Student: What are we starting from, and how does it sit?
The target, a DUF982 domain-containing protein from Hyphomicrobiales: MSDWHFATPVRLTFGPSQQRMITNAWEAVEVLLRDWPGRRDHRYKLALVACQDALEGFRSGRIARKALVRAARMAGFGVSSR
The starting minibinder: SSEEADRAFDERYEEAVDAFDEYREALEELAKEGGEGSEELREKIRMFKEEFMKILKPLVEVVRAELEEEEEEER

Computed backbone of the complex, before any changes:
């Protein structure tokens, strides 16, 4: 297992029937690039970079997870760890 | 942190989405082959992944320090 896995999953809720379970930085990049329904603001850009850093081993998955959570919260999405 | 940086990000972002779409299509094809895939398909996936990472890497340099600063402030 690579270091870019999240110690705990992130469940993102984009709407009443739209959820994504994210368990690693790769899945995070996928949702940020293809399935992100919010604006691509400053927090979004930081999350994309942090997750890409984690895929290259420069950052831990914990930091990437935190950045994703902050972007989702700024966008007004639901965020849970289960 | 300037309008110039934001425009550079937007331009790189569009390139990254295009590269990621190619990579995603290759991954979907691999999944249809039961995850085994031909050597040609595996090489295509590797190539698209490398291209995607090269496109994003300049953006990492622009915003990395800011991410570290926000990490310290969050404490």
């Amino acid at each position: 297992m690579s270091d870019w896995h999240f110690a705990t999953p992130v469940r993102l809720t984009f709407g009443p029937s739209q959820q994504r379970m994210i368990t690693n930085a790769w899945e995070a990049v996928e949702v940020l690039l293809r399935d992100w329904p919010g604006r691509r603001d400053h927090r979004y850009k930081l999350a994309l970079v942090a997750c890409q850093d984690a895929l290259e081993g420069f950052r831990s998955g914990r930091i990437a997870r935190k950045a994703l959570v902050r972007a989702a919260r700024m966008a007004g999405f639901g965020v849970s760890s289960r | 942190s300037s309008e110039e940086a934001d425009r550079a990000f937007d331009e790189r972002y569009e390139e990254a989405v295009d590269a990621f779409d190619e990579y995603r299509e290759a991954l979907e094809e691999l999944a249809k082959e039961g995850g085994e895939g031909s050597e040609e398909l595996r090489e295509k996936i590797r190539m698209f992944k490398e291209e995607f990472m090269k496109i994003l890497k300049p953006l990492v340099e622009v915003v990395r320090a800011e991410l570290e600063e926000e990490e310290e402030e969050e404490r």

Tutor: Two binder helices lie against a mostly helical surface. The first touches target W26, L33, R34 and R40; the second runs from target W26 past D53 to H42. All structures and binding changes here are computed, and none is confirmed by measurement.

Student: Would V to I at position 63 hurt the binder's grip?

Tutor: No, it is predicted to improve it. The longer side chain keeps target V49 and also reaches K45, probably filling spare room, although binder D6 loses its salt bridge to K45. This becomes the parent sequence, the best design so far, on which further mutations build.

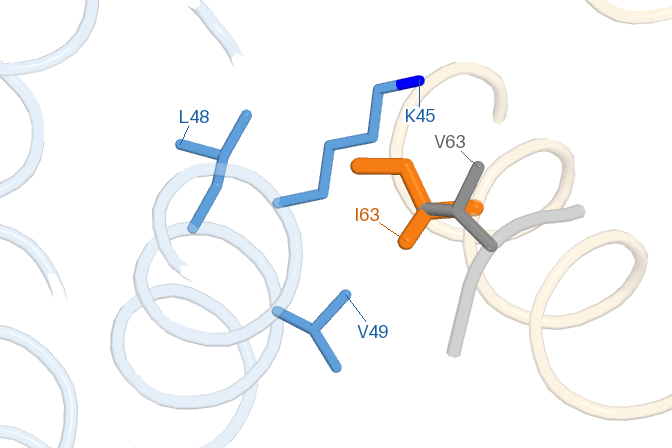
V to I at position 63 beside target K45, L48 and V49, with the old side chain gray, the new orange and the target's residues blue. Dashes in these pictures mark polar contacts in a single prediction; a bond that most other predictions lack is treated as absent in the text.

Student: Tighter or looser after Y to H at position 13?

Tutor: Neither, really, as modelled. Histidine still rests against target L33 and R40, and a hydrogen bond to Y44 may offset the one lost to L33's backbone. The parent stays.

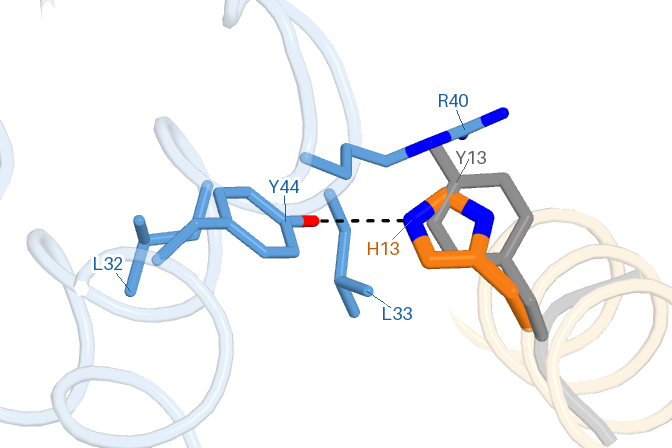
Y to H at position 13, with target L33, R40 and Y44.

Student: Does R to L at position 24 sacrifice binding strength?

Tutor: No, predicted strength is preserved. Leucine removes a positive charge near target R34 but only grazes that residue. It is not adopted.

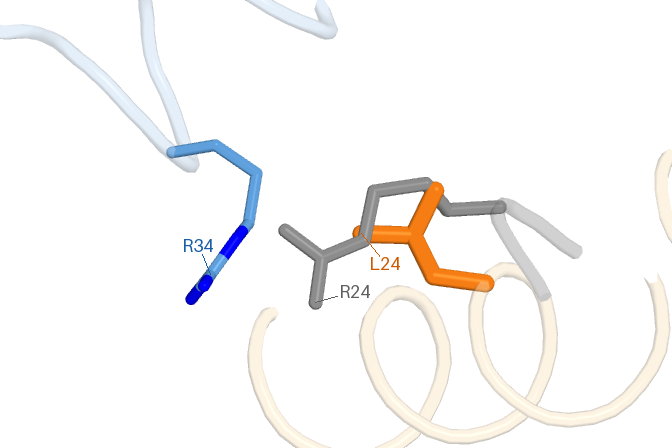
R to L at position 24, with target R34.

Student: What's the effect of Y to H at position 13 with V to A at position 17?

Tutor: Neutral, in the prediction, so neither is kept. Histidine again finds target Y44, while position 17 trades contact with L33 for R34.

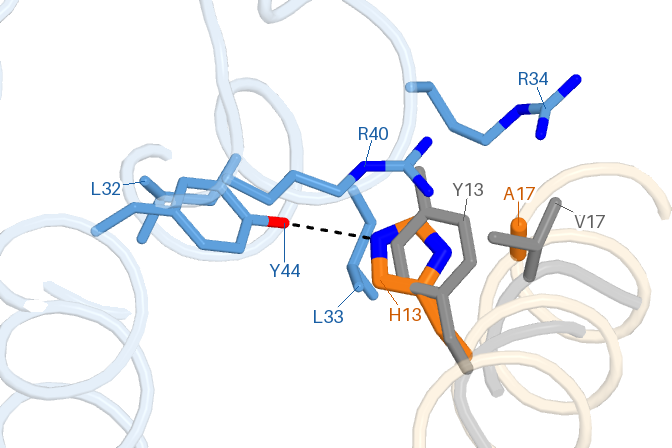
Y to H at position 13 and V to A at position 17, with target L33, R34 and Y44.

Student: Does R to F at position 64 improve on the parent sequence?

Tutor: No, predicted binding declines. The ring leans on target V49, which apparently cannot replace arginine's salt bridge to D53.

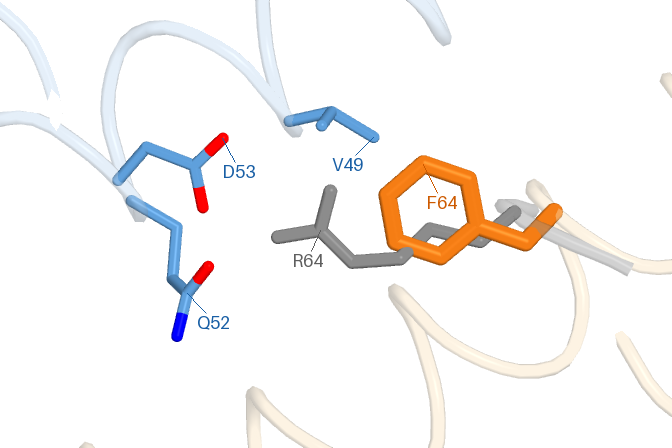
R to F at position 64, with target V49 and D53.

Student: Is complex formation favored by V to S at position 17 with Y to L at position 23?

Tutor: Favored, computationally, and both carry forward. Serine's hydroxyl bonds to the backbone of target L33, which valine merely touched, and leucine retains tyrosine's contact with W26. Binder Y13 also gains a hydrogen bond to target L32's backbone. This design cannot apportion the credit.

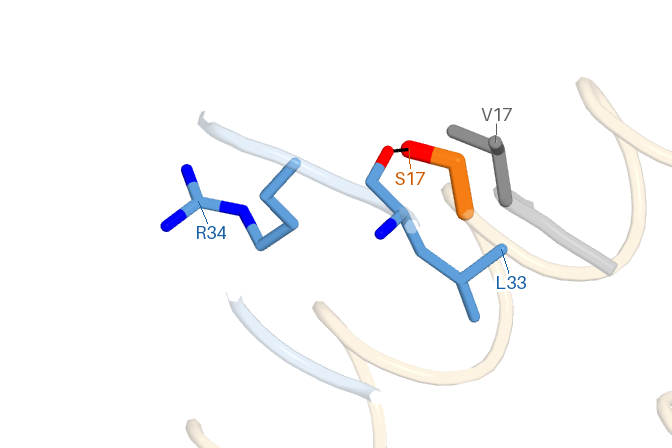
V to S at position 17, with target L33 and R34.

Student: Would K to G at position 49 hurt the grip?

Tutor: Yes, it is expected to weaken it. Lysine lies against target W26; glycine offers nothing there, and binder M53 loses W26 too. Lysine's hydrocarbon stem probably helps cover the ring.

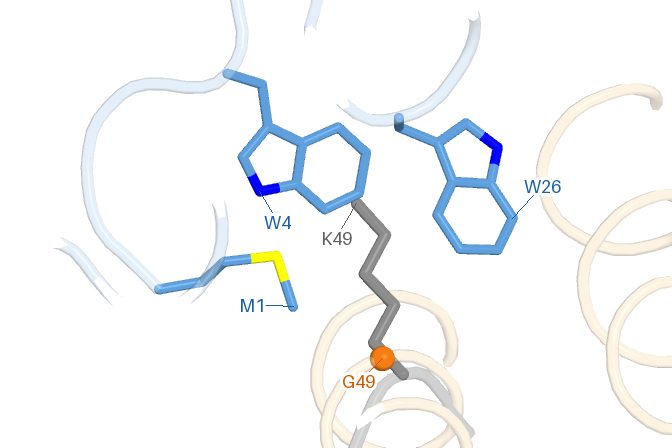
K to G at position 49, with target M1, W4 and W26.

Student: Tighter or looser after K to R at position 57?

Tutor: Much tighter, as modelled. Lysine only brushes target Q52 and E56, whereas arginine forms a salt bridge with E56, plausibly thanks to its reach and broad charged tip. It joins the parent sequence.

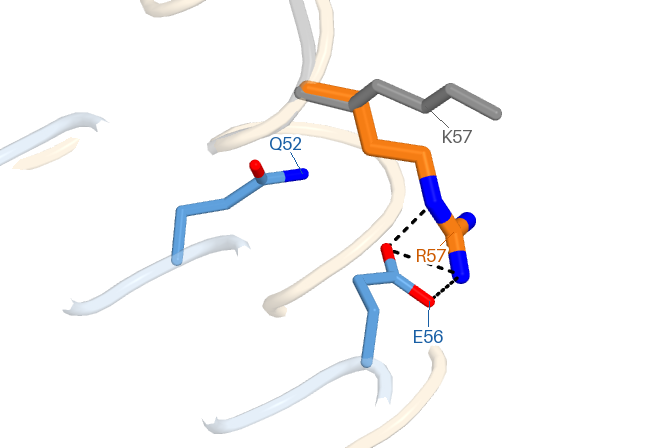
K to R at position 57, with target Q52 and E56.

Student: Does M to A at position 53 sacrifice strength?

Tutor: Yes, a great deal of predicted strength. Methionine spans target W26, L55 and E56. Alanine reaches only E56, likely leaving a hollow, and binder F20 also loses contacts.

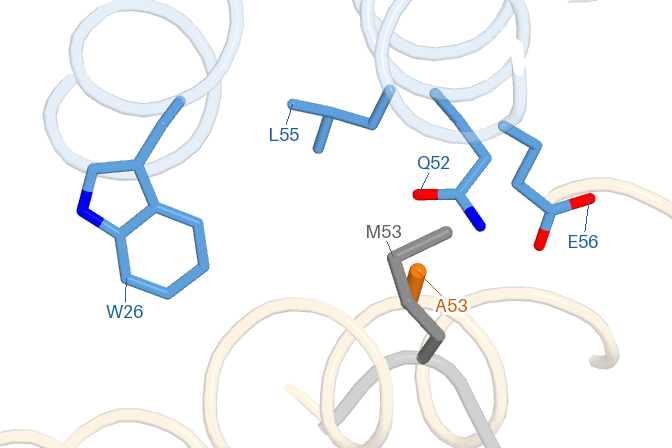
M to A at position 53, with target W26, L55 and E56.

Student: What's the effect of Y to H at position 13 with S to A at position 17?

Tutor: Strongly negative, in the prediction. Histidine gains target Y44 but drops tyrosine's hydrogen bonds to L32, L33 and R40; alanine drops serine's to L33 and R34. The same residues were tolerated against a parent with V17, so the cost may lie in dismantling the network that has formed since serine arrived.

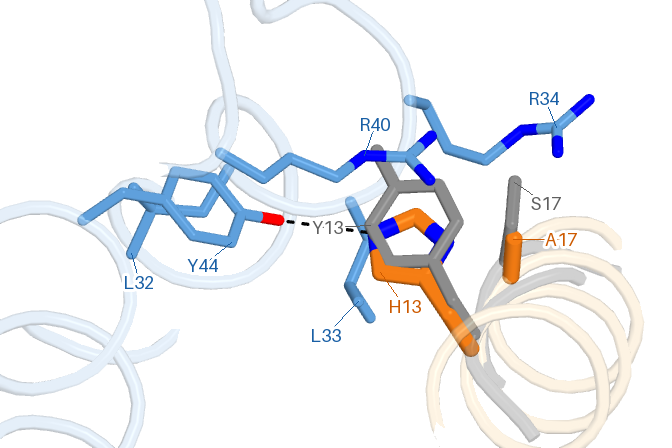
Y to H at position 13 and S to A at position 17, with target L32, L33, R34, R40 and Y44.

Student: Does S to D at position 17 with I to V at position 63 improve on the parent?

Tutor: No, predicted binding declines sharply. Aspartate pairs with target R34 but gives up serine's hydrogen bonds, while valine keeps K45 and loses L48 and V49. Both may contribute.

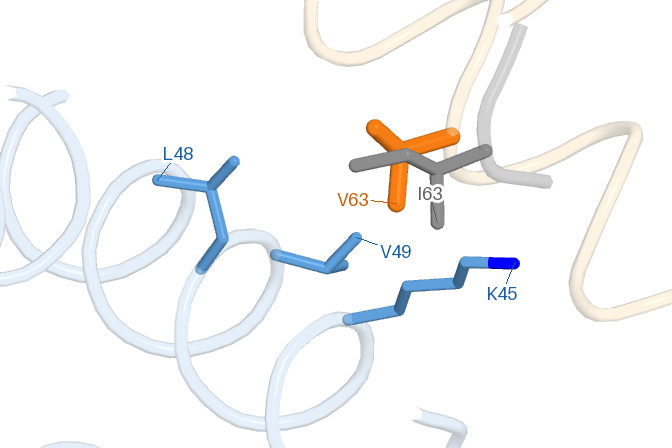
I to V at position 63, with target K45, L48 and V49.

Student: Is the complex favored by D to L at position 21 with L to F at position 67?

Tutor: Favored, computationally, and both enter the parent sequence. L21 still touches target R34, without aspartate's salt bridge. F67 settles against target H42, K45 and L46, where leucine made only glancing contact. The larger ring is a plausible cause, but neither mutation is tested alone.

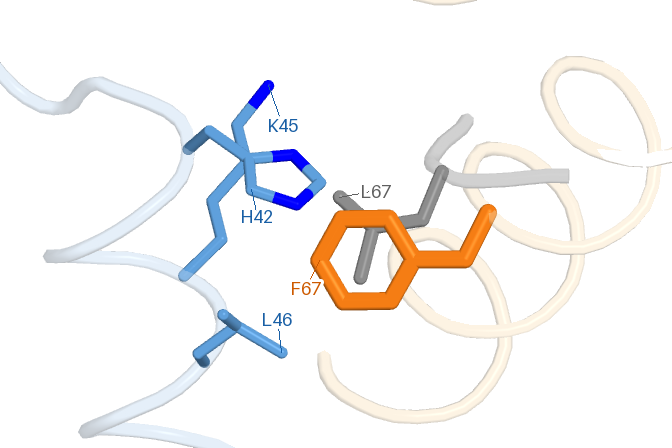
L to F at position 67, with target H42, K45 and L46.

Student: Would R to Y at position 57 hurt the grip?

Tutor: Yes, it is predicted to weaken it greatly. Tyrosine touches target E56 but cannot form a salt bridge. Given the lysine result, this site seems to need a charge that actually engages E56.

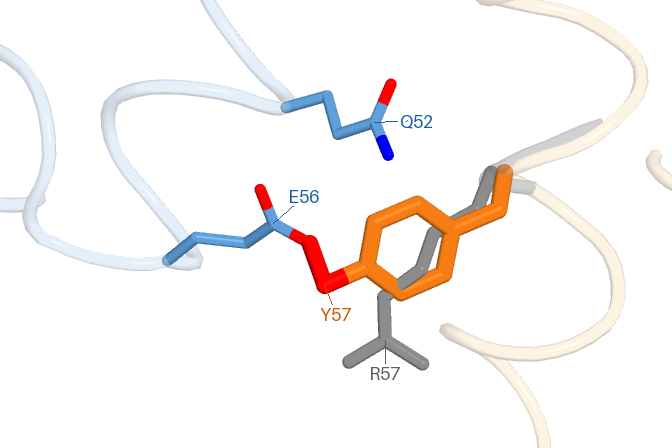
R to Y at position 57, with target Q52 and E56.

Student: Tighter or looser after R to H at position 24?

Tutor: Looser, as modelled. In this parent, arginine has a salt bridge to target E30, which histidine scarcely reaches. That bridge was absent when leucine was tolerated, which may explain the difference.

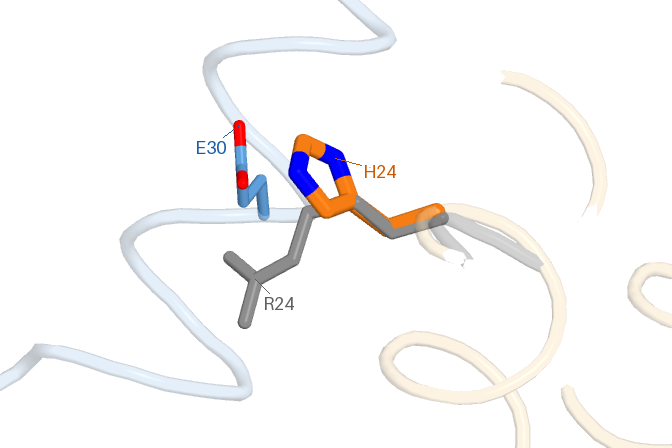
R to H at position 24, with target E30.

Student: Does E to Q at position 43 with L to F at position 56 sacrifice strength?

Tutor: No, predicted strength holds, and the parent stays. Position 43 has no lasting target contact either way. F56 adds target V29 and L48 to leucine's Q52, but binder L59 loses L48, so the gains may cancel out.

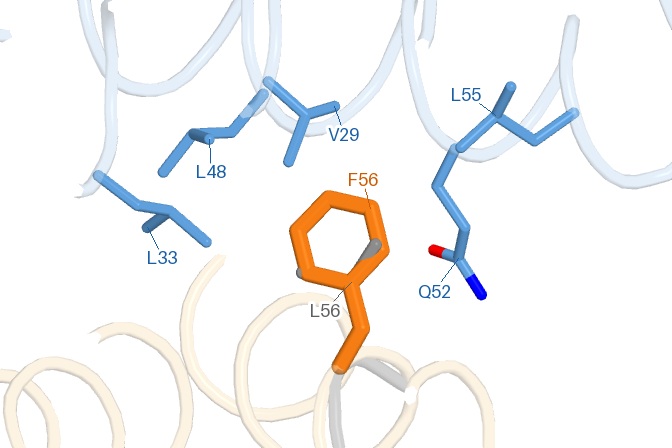
L to F at position 56, with target V29, L48 and Q52.

Student: What's the effect of L to F at position 23 with L to M at position 59?

Tutor: Strongly negative, in the prediction. F23 loses leucine's contact with target W26, and M59 only skims L33 and L48, where leucine sat against L48. Binder F20 and I63 shed contacts too. Either mutation could be disturbing the fit.

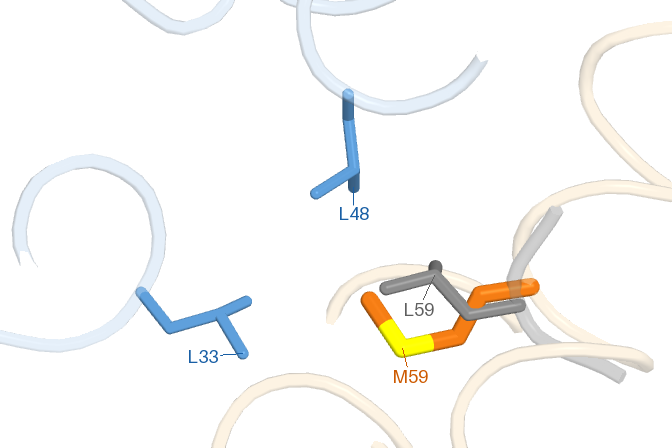
L to M at position 59, with target L33 and L48.

Student: Does A to G at position 16 improve on the parent?

Tutor: No, predicted binding falls steeply. Alanine's methyl group touches target L33; glycine has none, and binder F20 loses L33 as well. Glycine's flexibility may also unsettle the helix.

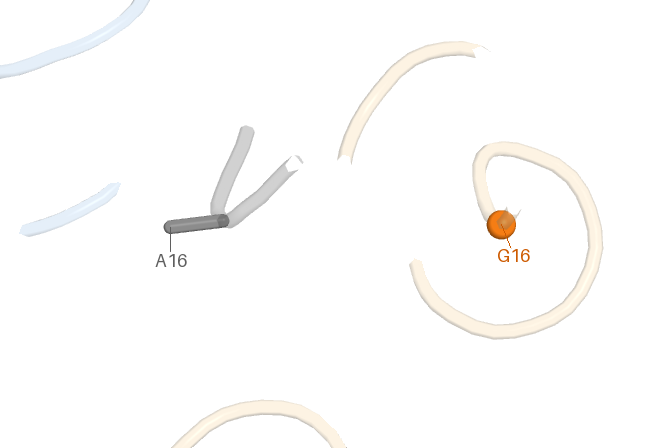
A to G at position 16, with the old binder laid onto the new pose.

Student: Which design is best overall?

Tutor: The one combining S17, L21, L23, R57, I63 and F67, with a confidently modelled interface and far better predicted binding than the start.
Its sequence: SSEEADRAFDERYEEASDAFLELREALEELAKEGGEGSEELREKIRMFKEEFMKILRPLVEVIRAEFEEEEEEER

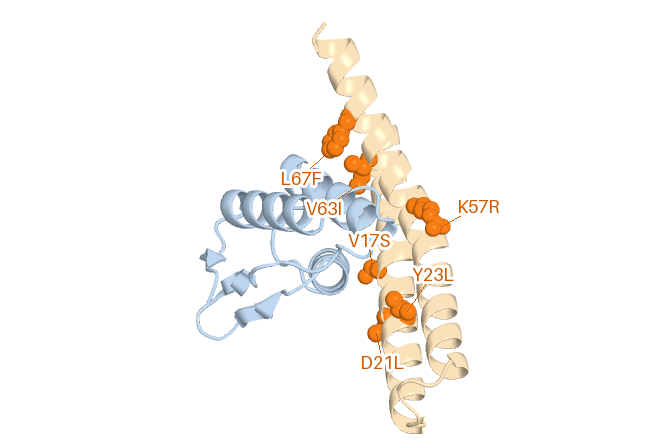
The final complex, with the target pale blue, the binder pale orange and side chains that differ from the start as orange spheres.

Student: So what does this target want from a binder?

Tutor: The predictions favor close nonpolar cover of target W26, V29 and L33, supplied by binder A16, F20, L23, F52, M53 and the stem of K49. Along target H42 to V49, they favor I63, with L59 and F67 present in the best design. They also favor hydrogen bonding from binder Y13 and S17 around target L33 and R34, and arginines at binder positions 24, 57 and 64 paired with target E30, E56 and D53.

They disfavor glycine at binder positions 16 and 49, alanine at 53, and trading paired arginines for rings. Extra bulk or a new salt bridge is no guarantee of better predicted binding when existing contacts are lost with it.